The target is a lyase from Nitrosopumilaceae.

Target sequence: MNGFLFLISLLVLSTGIAYAQPLDQIHSQITSNDDISAVIQLDWNYDELVKKYEIGCVSCIPNTSYFSTETSFNLKNVTAFPNSSYAMLYIIAYDSNDEIIDAKQILVDIKS

Starting design, an antibody Fv with heavy chain H: and light chain L:, each numbered straight through from its first residue: VH: EVQLVESGGGLVQPGGSLKLSCAASGFTFSYYYIHWVRQASGKGLEWVGRINNKAGGSATAYAASMRGRLTISRDDSKNTAFLQMNSLKSDDTAMYYCVIVIEGNQKQWGQGTLVTVSS VL: DIVMTQSPLSLSVTPGEPASISCRSSQSLYDDLDNGSLEWYLQKPGQSPQPLIYLYYKLASGVPDRFSGSGSGTDFTLKIIRVEAEDAGTYYCMQSGFPRFTFGQGTRLEIK

Predicted structure:
């Protein structure tokens, strides 16, 4: 069993065969926008290997960070970078050992 | 002007404890995450942990290598963050910096405070 | 943690010649829009790190235009068109797309 799992992991790396990662399919939706800040609904697929997620906004002032065990999150008070129309969000997926198994950044256009 | 000043470094024996301070001015301290980064002499930079802002419940996160030996705290009324280090080892000898994230995801660094762990 | 790998670890350059330093991240940072949260720092002896590049390509305040940054996904590059004596020191990449910063090992640049 361990040798088989080792081989599968090695084959994915060496052959370029992509297995679905926990955060491969992130959907974002602006649910409110008042020209100062936005509310962003995020959702993604369940993965049994993920113990928890960290979700936040790096463009926001102040920055934000939250932990959740759910596959969706409603991120409030999202702001874009000062000289950009984009807000930069992130999600980190952690396994049962608190090790990162996937991480994605999400750019959302909140200023037309 | 934004300023971060670390203090509390010094010489300590292995197994000892030390508490570092990061005093801040020139911004609304309670809004900002405070990060700690260290650098051993002649070595690279290593993030050791952070404390979230007041709105984030002042939650902490630590590098895996540091878990269990460090405690980061903050006193927003004094514009100061703290790094409590316990069970110190010789490889904890390093310059310790506090760092904040400012506009445009840019960083402001303090000058650092030196911790020496030696018999 | 997200591992940042720099190459080379040491570089010796004749004044006026170009220099190039690579940084690779273990996780994709910004695939779709080339808006990275990769930064470059120069550290001279006895000093704290000083910013060179943020968002992988933008020059920090006061940085001369002989410095440039580029890259996408997992692969990032710092270039110096014509190296000057004041450029000597150790260069670090850092990812800050997630508020768990990680650094490359550093590249020591020496002037011949």
């Amino acid at each position: 069993m361990n040798g088989f799992l080792f081989l599968i992991s090695l084959l994915v790396l060496s052959t370029g065969i992509a297995y679905a990662q926990p955060l491969d399919q992130i959907h974002s939706q602006i649910t409110s926008n008042d020209d100062i800040s936005a509310v962003i609904q995020l959702d993604w697929n369940y993965d049994e290997l993920v113990k928890k997620y960290e979700i936040g906004c790096v463009s926001c002032i102040p920055n934000t960070s939250y932990f959740s065990t759910e596959t969706s999150f409603n991120l409030k008070n999202v702001t874009a970078f000062p000289n950009s129309s984009y807000a930069m969000l992130y999600i980190i997926a952690y396994d049962s050992n608190d090790e990162i198994i996937d991480a994605k950044q999400i750019l959302v256009d909140i200023k037309s | 002007e934004v300023q971060l000043v670390e203090s509390g470094g010094g010489l300590v024996q292995p197994g000892g404890s030390l508490k570092l301070s990061c005093a801040a001015s020139g911004f609304t301290f309670s809004y900002y995450y405070i990060h700690w980064v260290r650098q051993a002499s002649g070595k690279g930079l290593e993030w050791v942990g952070r404390i979230n802002n007041k709105a984030g419940g002042s939650a902490t996160a630590y590098a895996a290598s540091m878990r269990g030996r460090l405690t980061i705290s903050r006193d927003d009324s004094k514009n100061t963050a703290f790094l409590q280090m316990n069970s110190l080892k010789s490889d904890d000898t390093a310059m310790y910096y506090c760092v904040i994230v400012i506009e445009g995801n840019q960083k402001q660094w303090g000058q650092g405070t030196l911790v020496t762990v030696s018999s | 943690d997200i591992v940042m790998t720099q190459s080379p670890l040491s570089l010796s350059v004749t004044p006026g010649e170009p220099a190039s330093i690579s940084c690779r991240s273990s996780q994709s940072l910004y695939d779709d829009l080339d808006n990275g949260s990769l930064e470059w720092y120069l550290q001279k002896p006895g000093q704290s790190p000083q910013p060179l590049i943020y968002l992988y390509y933008k020059l920090a305040s006061g940085v001369p235009d002989r410095f440039s940054g580029s890259g996408s996904g997992t692969d990032f590059t710092l270039k110096i068109i014509r190296v000057e004596a004041e450029d000597a020191g150790t260069y670090y990449c850092m990812q800050s797309g997630f508020p768990r910063f990680t650094f490359g090992q550093g590249t020591r640049l020496e002037i011949k």

All structures and binding effects here are computed, not measured, so experiments could turn out differently.

The first design combines H:Y33F in CDR-H1 with L:F98L in CDR-L3. H:Tyr33 packs on the target's Asn63, Thr64 and Ser65, and its side chain hydrogen-bonds to the backbone of Ser65. L:Phe98 lies against the target's Tyr90, Ile92, Ala103, Lys104 and Gln105. Introduced into the starting design, H:Y33F plus L:F98L is predicted to produce roughly no net change in binding, so the start stays the best design so far. H:Phe33 keeps the packing but loses the hydrogen bond, while L:Leu98 reaches only Tyr90 and Ala103. H:Asn52 picks up a hydrogen bond to Ser65 and H:Arg67 a salt bridge with Glu99, which may offset those losses.

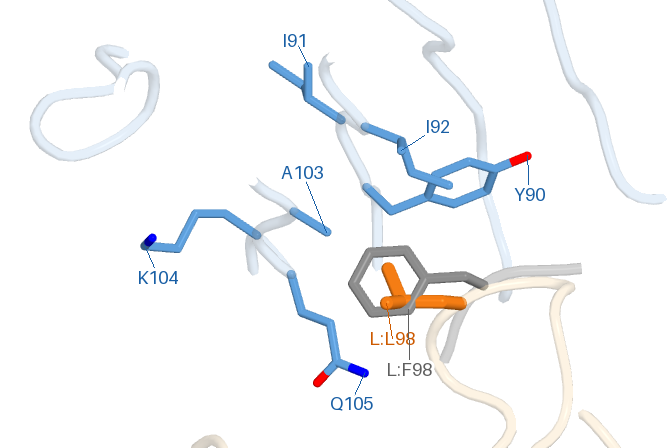
Close-up of L:F98L, with the old side chain in gray, the new one in orange and the target's Tyr90, Ile91, Ile92, Ala103, Lys104 and Gln105 in blue. Dashes in these pictures mark polar contacts in a single prediction; the discussion ignores those that don't recur across predictions.

Next come L:F98W and L:P99M, neighbors in CDR-L3. L:Phe98 has the broad contact just described, and L:Pro99 packs on the target's Tyr90. As far as binding the target goes, this pair is predicted to be detrimental, and it is dropped. The model finds no placement it trusts, so there are no new contacts to read. Both replacements are larger than the originals, and a crowded loop is a possible cause.

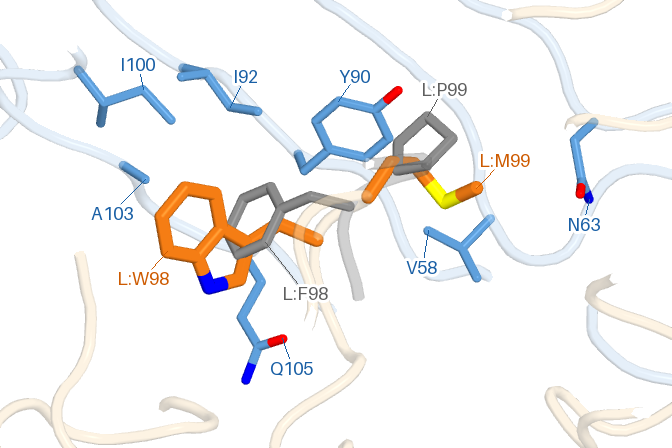
Close-up of L:F98W and L:P99M, with the target's Val58, Asn63, Tyr90, Ile92, Ile100, Ala103 and Gln105 drawn.

The following design carries H:Y32F in CDR-H1 and L:S37R in CDR-L1. H:Tyr32 only grazes the target's Ile61, and L:Ser37 sits at the edge of Met88 and Gln105. With H:Y32F and L:S37R being evaluated together, the resulting binder is predicted to be looser than the best design so far, which stays as it was. Its pose is too uncertain to interpret. Arginine is much bigger than serine and charged, so L:S37R could be the problem, but nothing here separates it from H:Y32F.

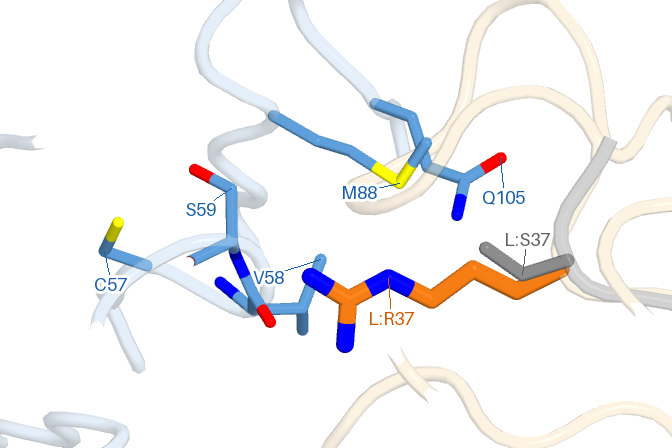
Close-up of L:S37R, laid onto the earlier design's pose, with the target's Cys57, Val58, Ser59, Met88 and Gln105 drawn.

Now L:L29K in CDR-L1 and L:S96F in CDR-L3. Both old residues are peripheral: L:Leu29 just meets the target's Gln105, and L:Ser96 just meets Val58. I'd call L:L29K with L:S96F a loser for binding the target, by prediction, and it isn't kept. Again no reliable pose comes out. One mutation adds a charge and the other a bulky ring, and either might disturb the loops, but the contacts can't say which.

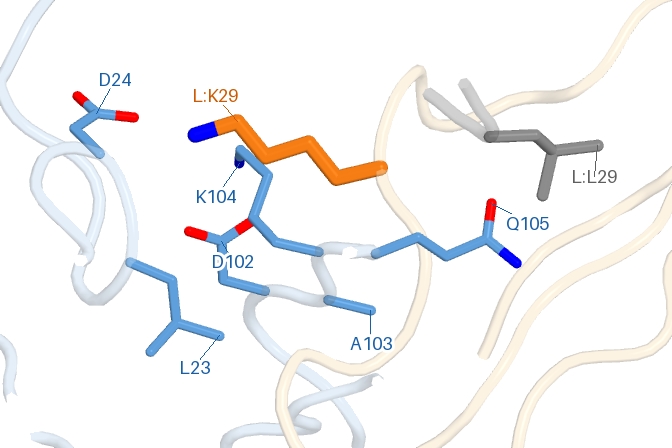
Close-up of L:L29K, laid onto the earlier design's pose, with the target's Leu23, Asp24, Asp102, Ala103, Lys104 and Gln105 drawn.

Then H:N52S in CDR-H2 and L:Y30R in CDR-L1. H:Asn52 lightly touches the target's Ser65, while L:Tyr30 packs on Met88 and Gln105. Introduced into the best design so far, H:N52S plus L:Y30R is predicted to produce a loss in binding, and the best is unchanged. The modelled complex isn't settled enough to show replacement contacts. L:Y30R gives up an aromatic ring next to Met88 for a charge, which is a plausible cost.

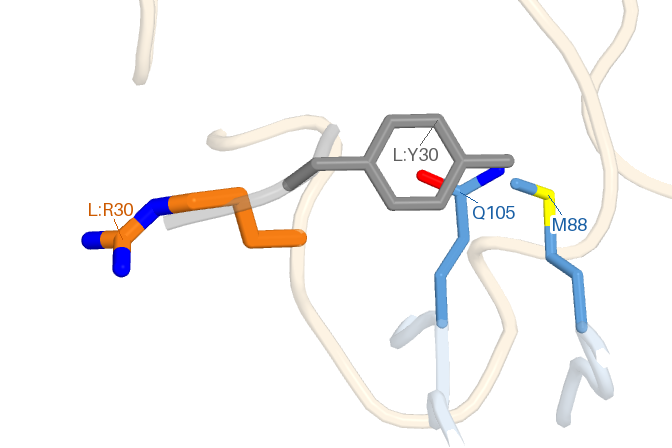
Close-up of L:Y30R, laid onto the earlier design's pose, with the target's Met88 and Gln105 drawn.

The same light-chain position changes again in H:Q106V (CDR-H3) with L:Y30L. H:Gln106 has no lasting contact with the target, and L:Tyr30 has the Met88 and Gln105 packing. As far as binding the target goes, H:Q106V with L:Y30L is predicted to be detrimental, so it goes no further. The new side chains can't be placed with confidence. Leucine is greasy but smaller than tyrosine and has no ring, so lost packing is a fair guess, with H:Q106V not ruled out.

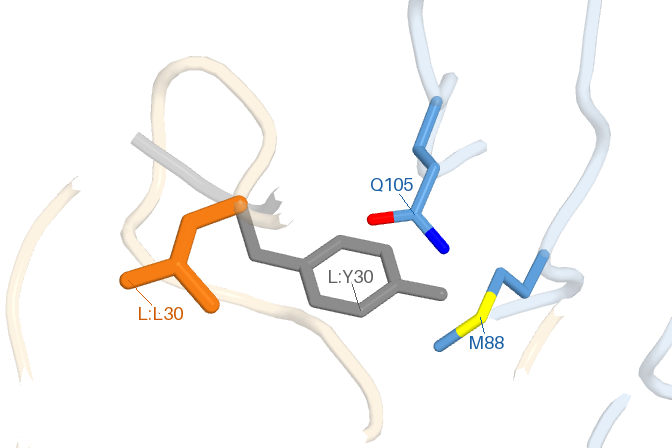
Close-up of L:Y30L, laid onto the earlier design's pose, with the target's Met88 and Gln105 drawn.

The next design has H:Y31D in CDR-H1 and L:D31S in CDR-L1. H:Tyr31 packs on the target's Pro62; L:Asp31 has no steady contact. With H:Y31D and L:D31S being evaluated, the resulting binder is predicted to be far tighter than the starting design, and it becomes the best design so far. Oddly, H:Asp31 has only slight contact with Pro62, and L:Ser31 still touches nothing steadily. Elsewhere H:Asn105 now packs on Val58 and L:Leu55 on Phe81. Those gains may help, but they hardly explain so large an effect, and the mutations can't be credited separately.

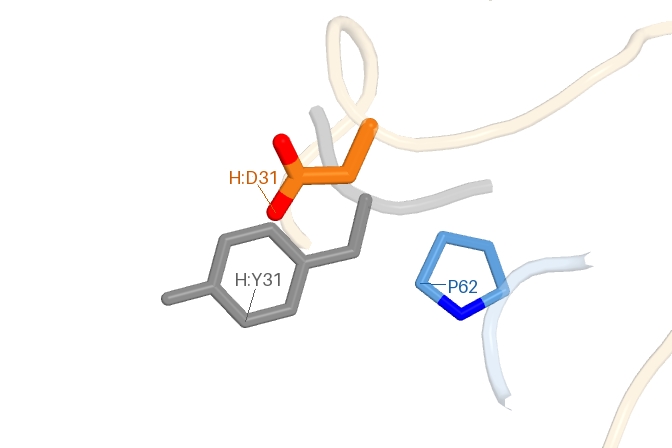
Close-up of H:Y31D, with the target's Pro62 drawn.

On that background come L:L33D and L:G36S, both in CDR-L1. L:Leu33 packs on the target's Tyr86, and L:Gly36 brushes Phe81 and Met88. I'd call L:L33D plus L:G36S a loser for binding the target, again as a prediction, and the best design so far stands. L:Asp33 still packs on Tyr86, but L:Ser36 has no steady contact. Swapping a greasy side chain for a charged one against an aromatic ring is a likely penalty, even though the contact itself survives.

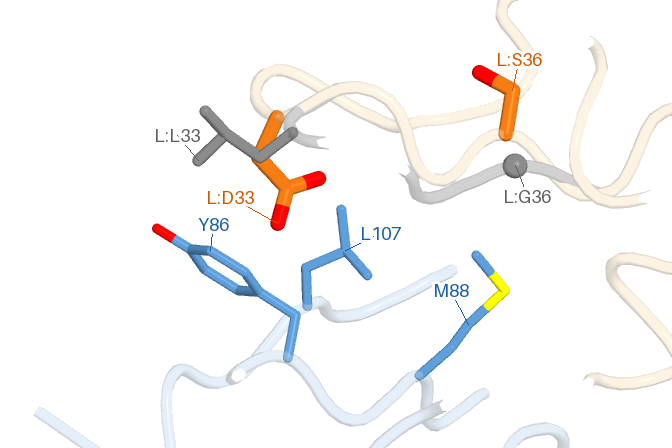
Close-up of L:L33D and L:G36S, with the target's Tyr86, Met88 and Leu107 drawn.

H:R50Y in CDR-H2 is next, together with L:F98Q. H:Arg50 forms a salt bridge with the target's Glu54, and L:Phe98 covers Tyr90, Ile92, Ala103, Lys104 and Gln105. Introduced into the best design so far, H:R50Y plus L:F98Q is predicted to produce a large loss in binding, and it is not carried forward. H:Tyr50 hydrogen-bonds to Glu54 and Ser65, but the salt bridge is gone. L:Gln98 keeps only Tyr90 and Ile92, and the backbone hydrogen bond from L:Tyr30 to Gln105 disappears. Losing a charge pair and an aromatic contact together probably outweighs the new polar contacts from H:Asn52 and H:Asn53.

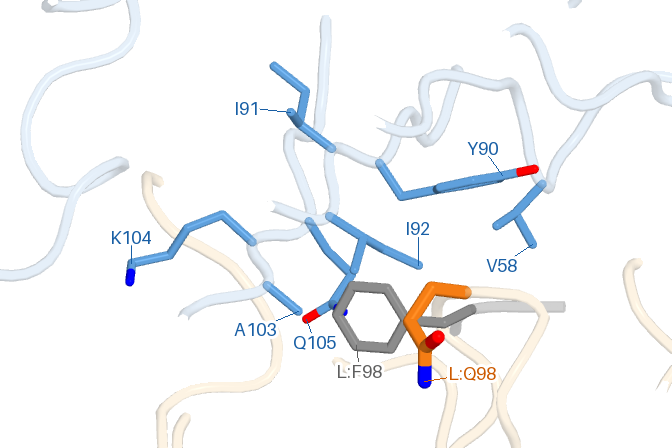
Close-up of L:F98Q, with the target's Val58, Tyr90, Ile91, Ile92, Ala103, Lys104 and Gln105 drawn.

Now tryptophan goes in twice: H:D31W and L:Q27W. H:Asp31 has slight contact with the target's Pro62, and the side chain of L:Gln27, in CDR-L1, hydrogen-bonds to the backbone of Ala103. As far as binding the target goes, this combination is predicted to be detrimental, so H:Asp31 and L:Gln27 stay. H:Trp31 does pack on Pro62, and L:Trp27 packs on Ile101 and Asp102, but the hydrogen bond to Ala103 is lost. That loss may matter, since tryptophan is a poor stand-in for glutamine's polar group. Extra packing alone evidently isn't enough in the model.

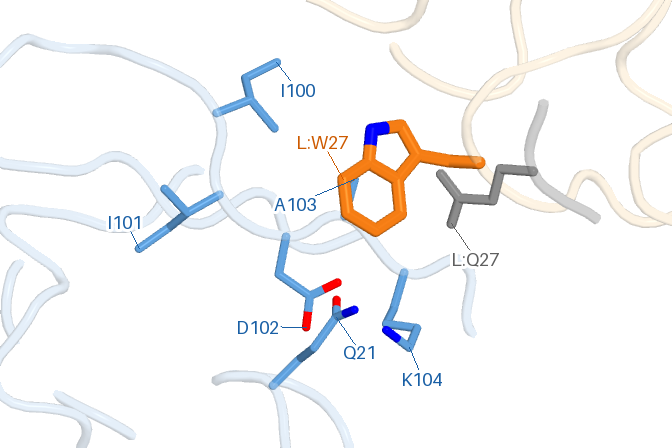
Close-up of L:Q27W, with the target's Gln21, Ile100, Ile101, Asp102, Ala103 and Lys104 drawn.

H:N105P is a single mutation in CDR-H3, at a residue that packs on the target's Val58. With H:N105P alone being evaluated, the resulting binder is predicted to be far looser than the best design so far, which is retained. H:Pro105 leaves Val58 and makes only slight contact with Pro82, while H:Glu103 loses its own packing on Pro82. Proline is rigid, so it may be forcing the loop into a less suitable shape.

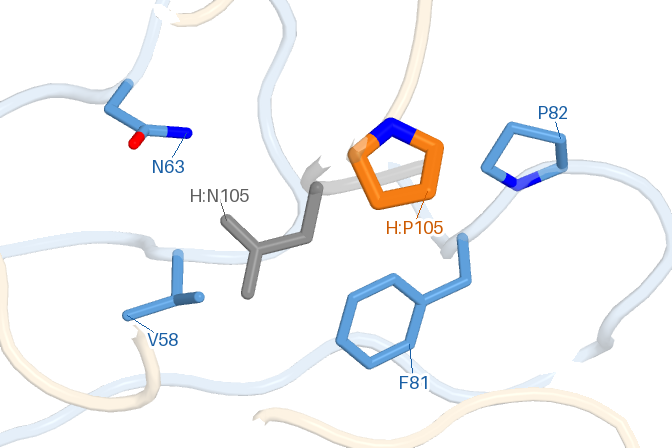
Close-up of H:N105P, with the target's Val58, Asn63, Phe81 and Pro82 drawn.

H:Y33F returns, this time alone. H:Tyr33 packs on the target's Asn63, Thr64 and Ser65 and hydrogen-bonds to the Ser65 backbone. I'd call H:Y33F a winner for binding the target, as predicted, and it joins the best design so far. H:Phe33 keeps all of the packing without the hydrogen bond. H:Asn52 now hydrogen-bonds to Ser65 and H:Asn53 to the backbone of Asn63, so the ring seems to matter more here than the hydroxyl.

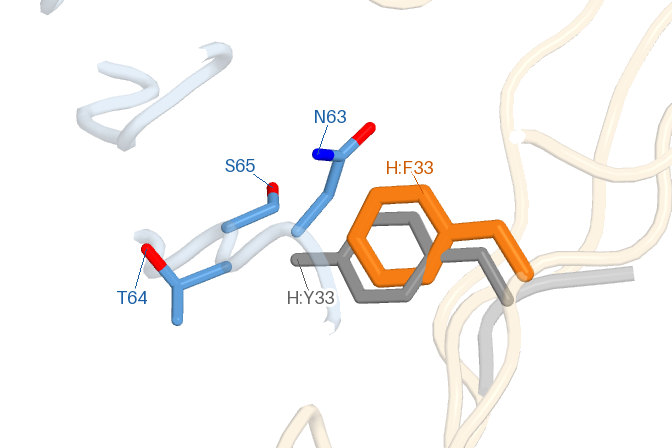
Close-up of H:Y33F, with the target's Asn63, Thr64 and Ser65 drawn.

Next are H:N53L in CDR-H2 and H:I102L in CDR-H3. The side chain of H:Asn53 hydrogen-bonds to the backbone of the target's Asn63; H:Ile102 has no steady contact. Introduced into the best design so far, H:N53L plus H:I102L is predicted to produce a large loss in binding, and both are discarded. No dependable pose is available. Leucine's side chain can't hydrogen-bond, so losing the link to Asn63 is the likelier culprit, though not a proven one.

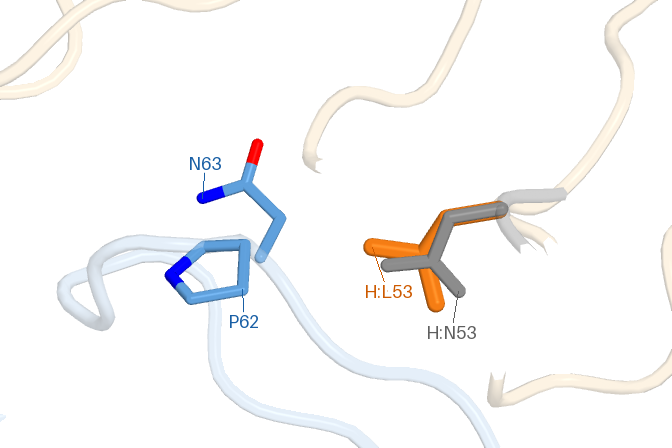
Close-up of H:N53L, with the target's Pro62 and Asn63 drawn.

H:N105I and L:S96G come together next. H:Asn105 now lies only loosely by the target's Val58 and Phe81, and L:Ser96 is at the fringe of Val58. As far as binding the target goes, the pair is predicted to be strongly detrimental, leaving the best design so far in place. Local contacts look almost unchanged, but the whole pose shifts. H:Asp31 loses Pro62, H:Asn52 loses Ser65 and H:Asn53 loses the Asn63 backbone. Trading polar asparagine for greasy isoleucine may contribute, but the contacts don't show what starts the shift.

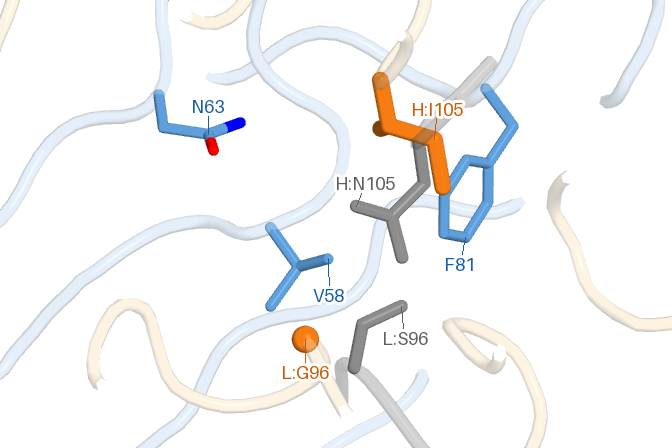
Close-up of H:N105I and L:S96G, with the target's Val58, Asn63 and Phe81 drawn.

H:Y32F comes back, now with L:P99G. H:Tyr32 grazes the target's Ile61, and L:Pro99 packs on Tyr90. With H:Y32F and L:P99G being evaluated, the resulting binder is predicted to be tighter than the best design so far, and it takes over that place. Direct contact actually shrinks: H:Phe32 has none that lasts, and L:Gly99 only skims Tyr90. H:Asn52 also loses its hydrogen bond to Ser65. In return, the backbones of L:Asp1 and L:Gly97 hydrogen-bond to Ile100 and Gln105. Glycine is small and flexible, which may let the light chain settle closer.

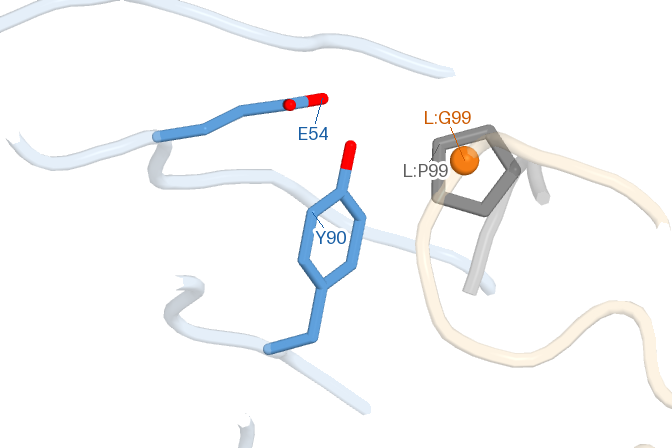
Close-up of L:P99G, with the target's Glu54 and Tyr90 drawn.

Then H:A59G in CDR-H2 and L:G99Y. H:Ala59 packs on the target's Phe67, and L:Gly99 lies at the margin of Tyr90. I'd call H:A59G with L:G99Y a clear loser for binding the target, on prediction, and neither is kept. H:Gly59 nearly loses Phe67. L:Tyr99 gains plenty, packing on Cys57, Val58, Asn63 and Tyr90 with hydrogen bonds to Asn63 and the backbones of Cys57 and Val58, but the L:Asp1 bond to Ile100 vanishes. The large side chain may disturb its surroundings, though the contacts alone don't explain the size of the drop.

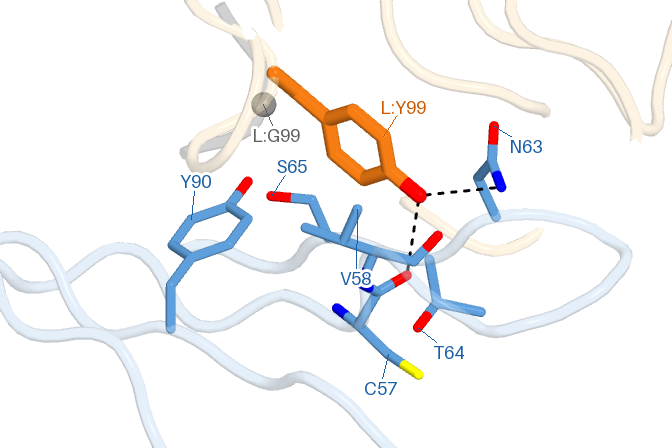
Close-up of L:G99Y, with the target's Cys57, Val58, Asn63, Thr64, Ser65 and Tyr90 drawn.

The overall best is therefore the design with H:Y31D, H:Y32F, H:Y33F, L:D31S and L:P99G, predicted to bind far better than the start.

Final design: VH: EVQLVESGGGLVQPGGSLKLSCAASGFTFSDFFIHWVRQASGKGLEWVGRINNKAGGSATAYAASMRGRLTISRDDSKNTAFLQMNSLKSDDTAMYYCVIVIEGNQKQWGQGTLVTVSS VL: DIVMTQSPLSLSVTPGEPASISCRSSQSLYSDLDNGSLEWYLQKPGQSPQPLIYLYYKLASGVPDRFSGSGSGTDFTLKIIRVEAEDAGTYYCMQSGFGRFTFGQGTRLEIK

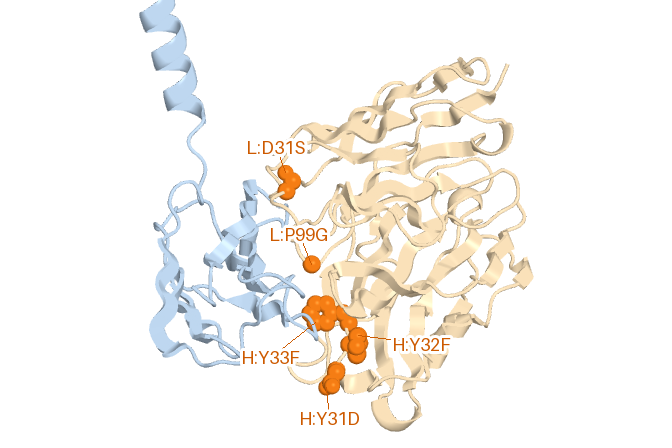
The whole final complex, with the target in pale blue, the binder in pale orange and the side chains that differ from the start as orange spheres.

So what does this target want, going by the predictions? On the heavy chain, they favor an aromatic ring without a hydroxyl at H:33 against Asn63, Thr64 and Ser65, and arginine at H:50 to pair with Glu54. They also favor asparagine at H:53 for the Asn63 backbone, and probably alanine at H:59 against Phe67. Keep asparagine at H:105: proline alone does great harm, and isoleucine fails in company. Aspartate at H:31 looks better than tyrosine or tryptophan, but it was always tested alongside a light-chain change.

On the light chain, L:Phe98 is the broad greasy contact. Glutamine and tryptophan there sit in failing pairs, and leucine in a neutral one. Tyrosine at L:30, leucine at L:33 and glutamine at L:27 also look worth keeping. At L:99, small glycine is favored, while methionine and tyrosine appear only in losing pairs. H:Y32F is unresolved, having been in both a losing and a winning pair.

Avoid putting charge or bulk into the light-chain loops facing the strands, and don't judge a mutation by added contact alone.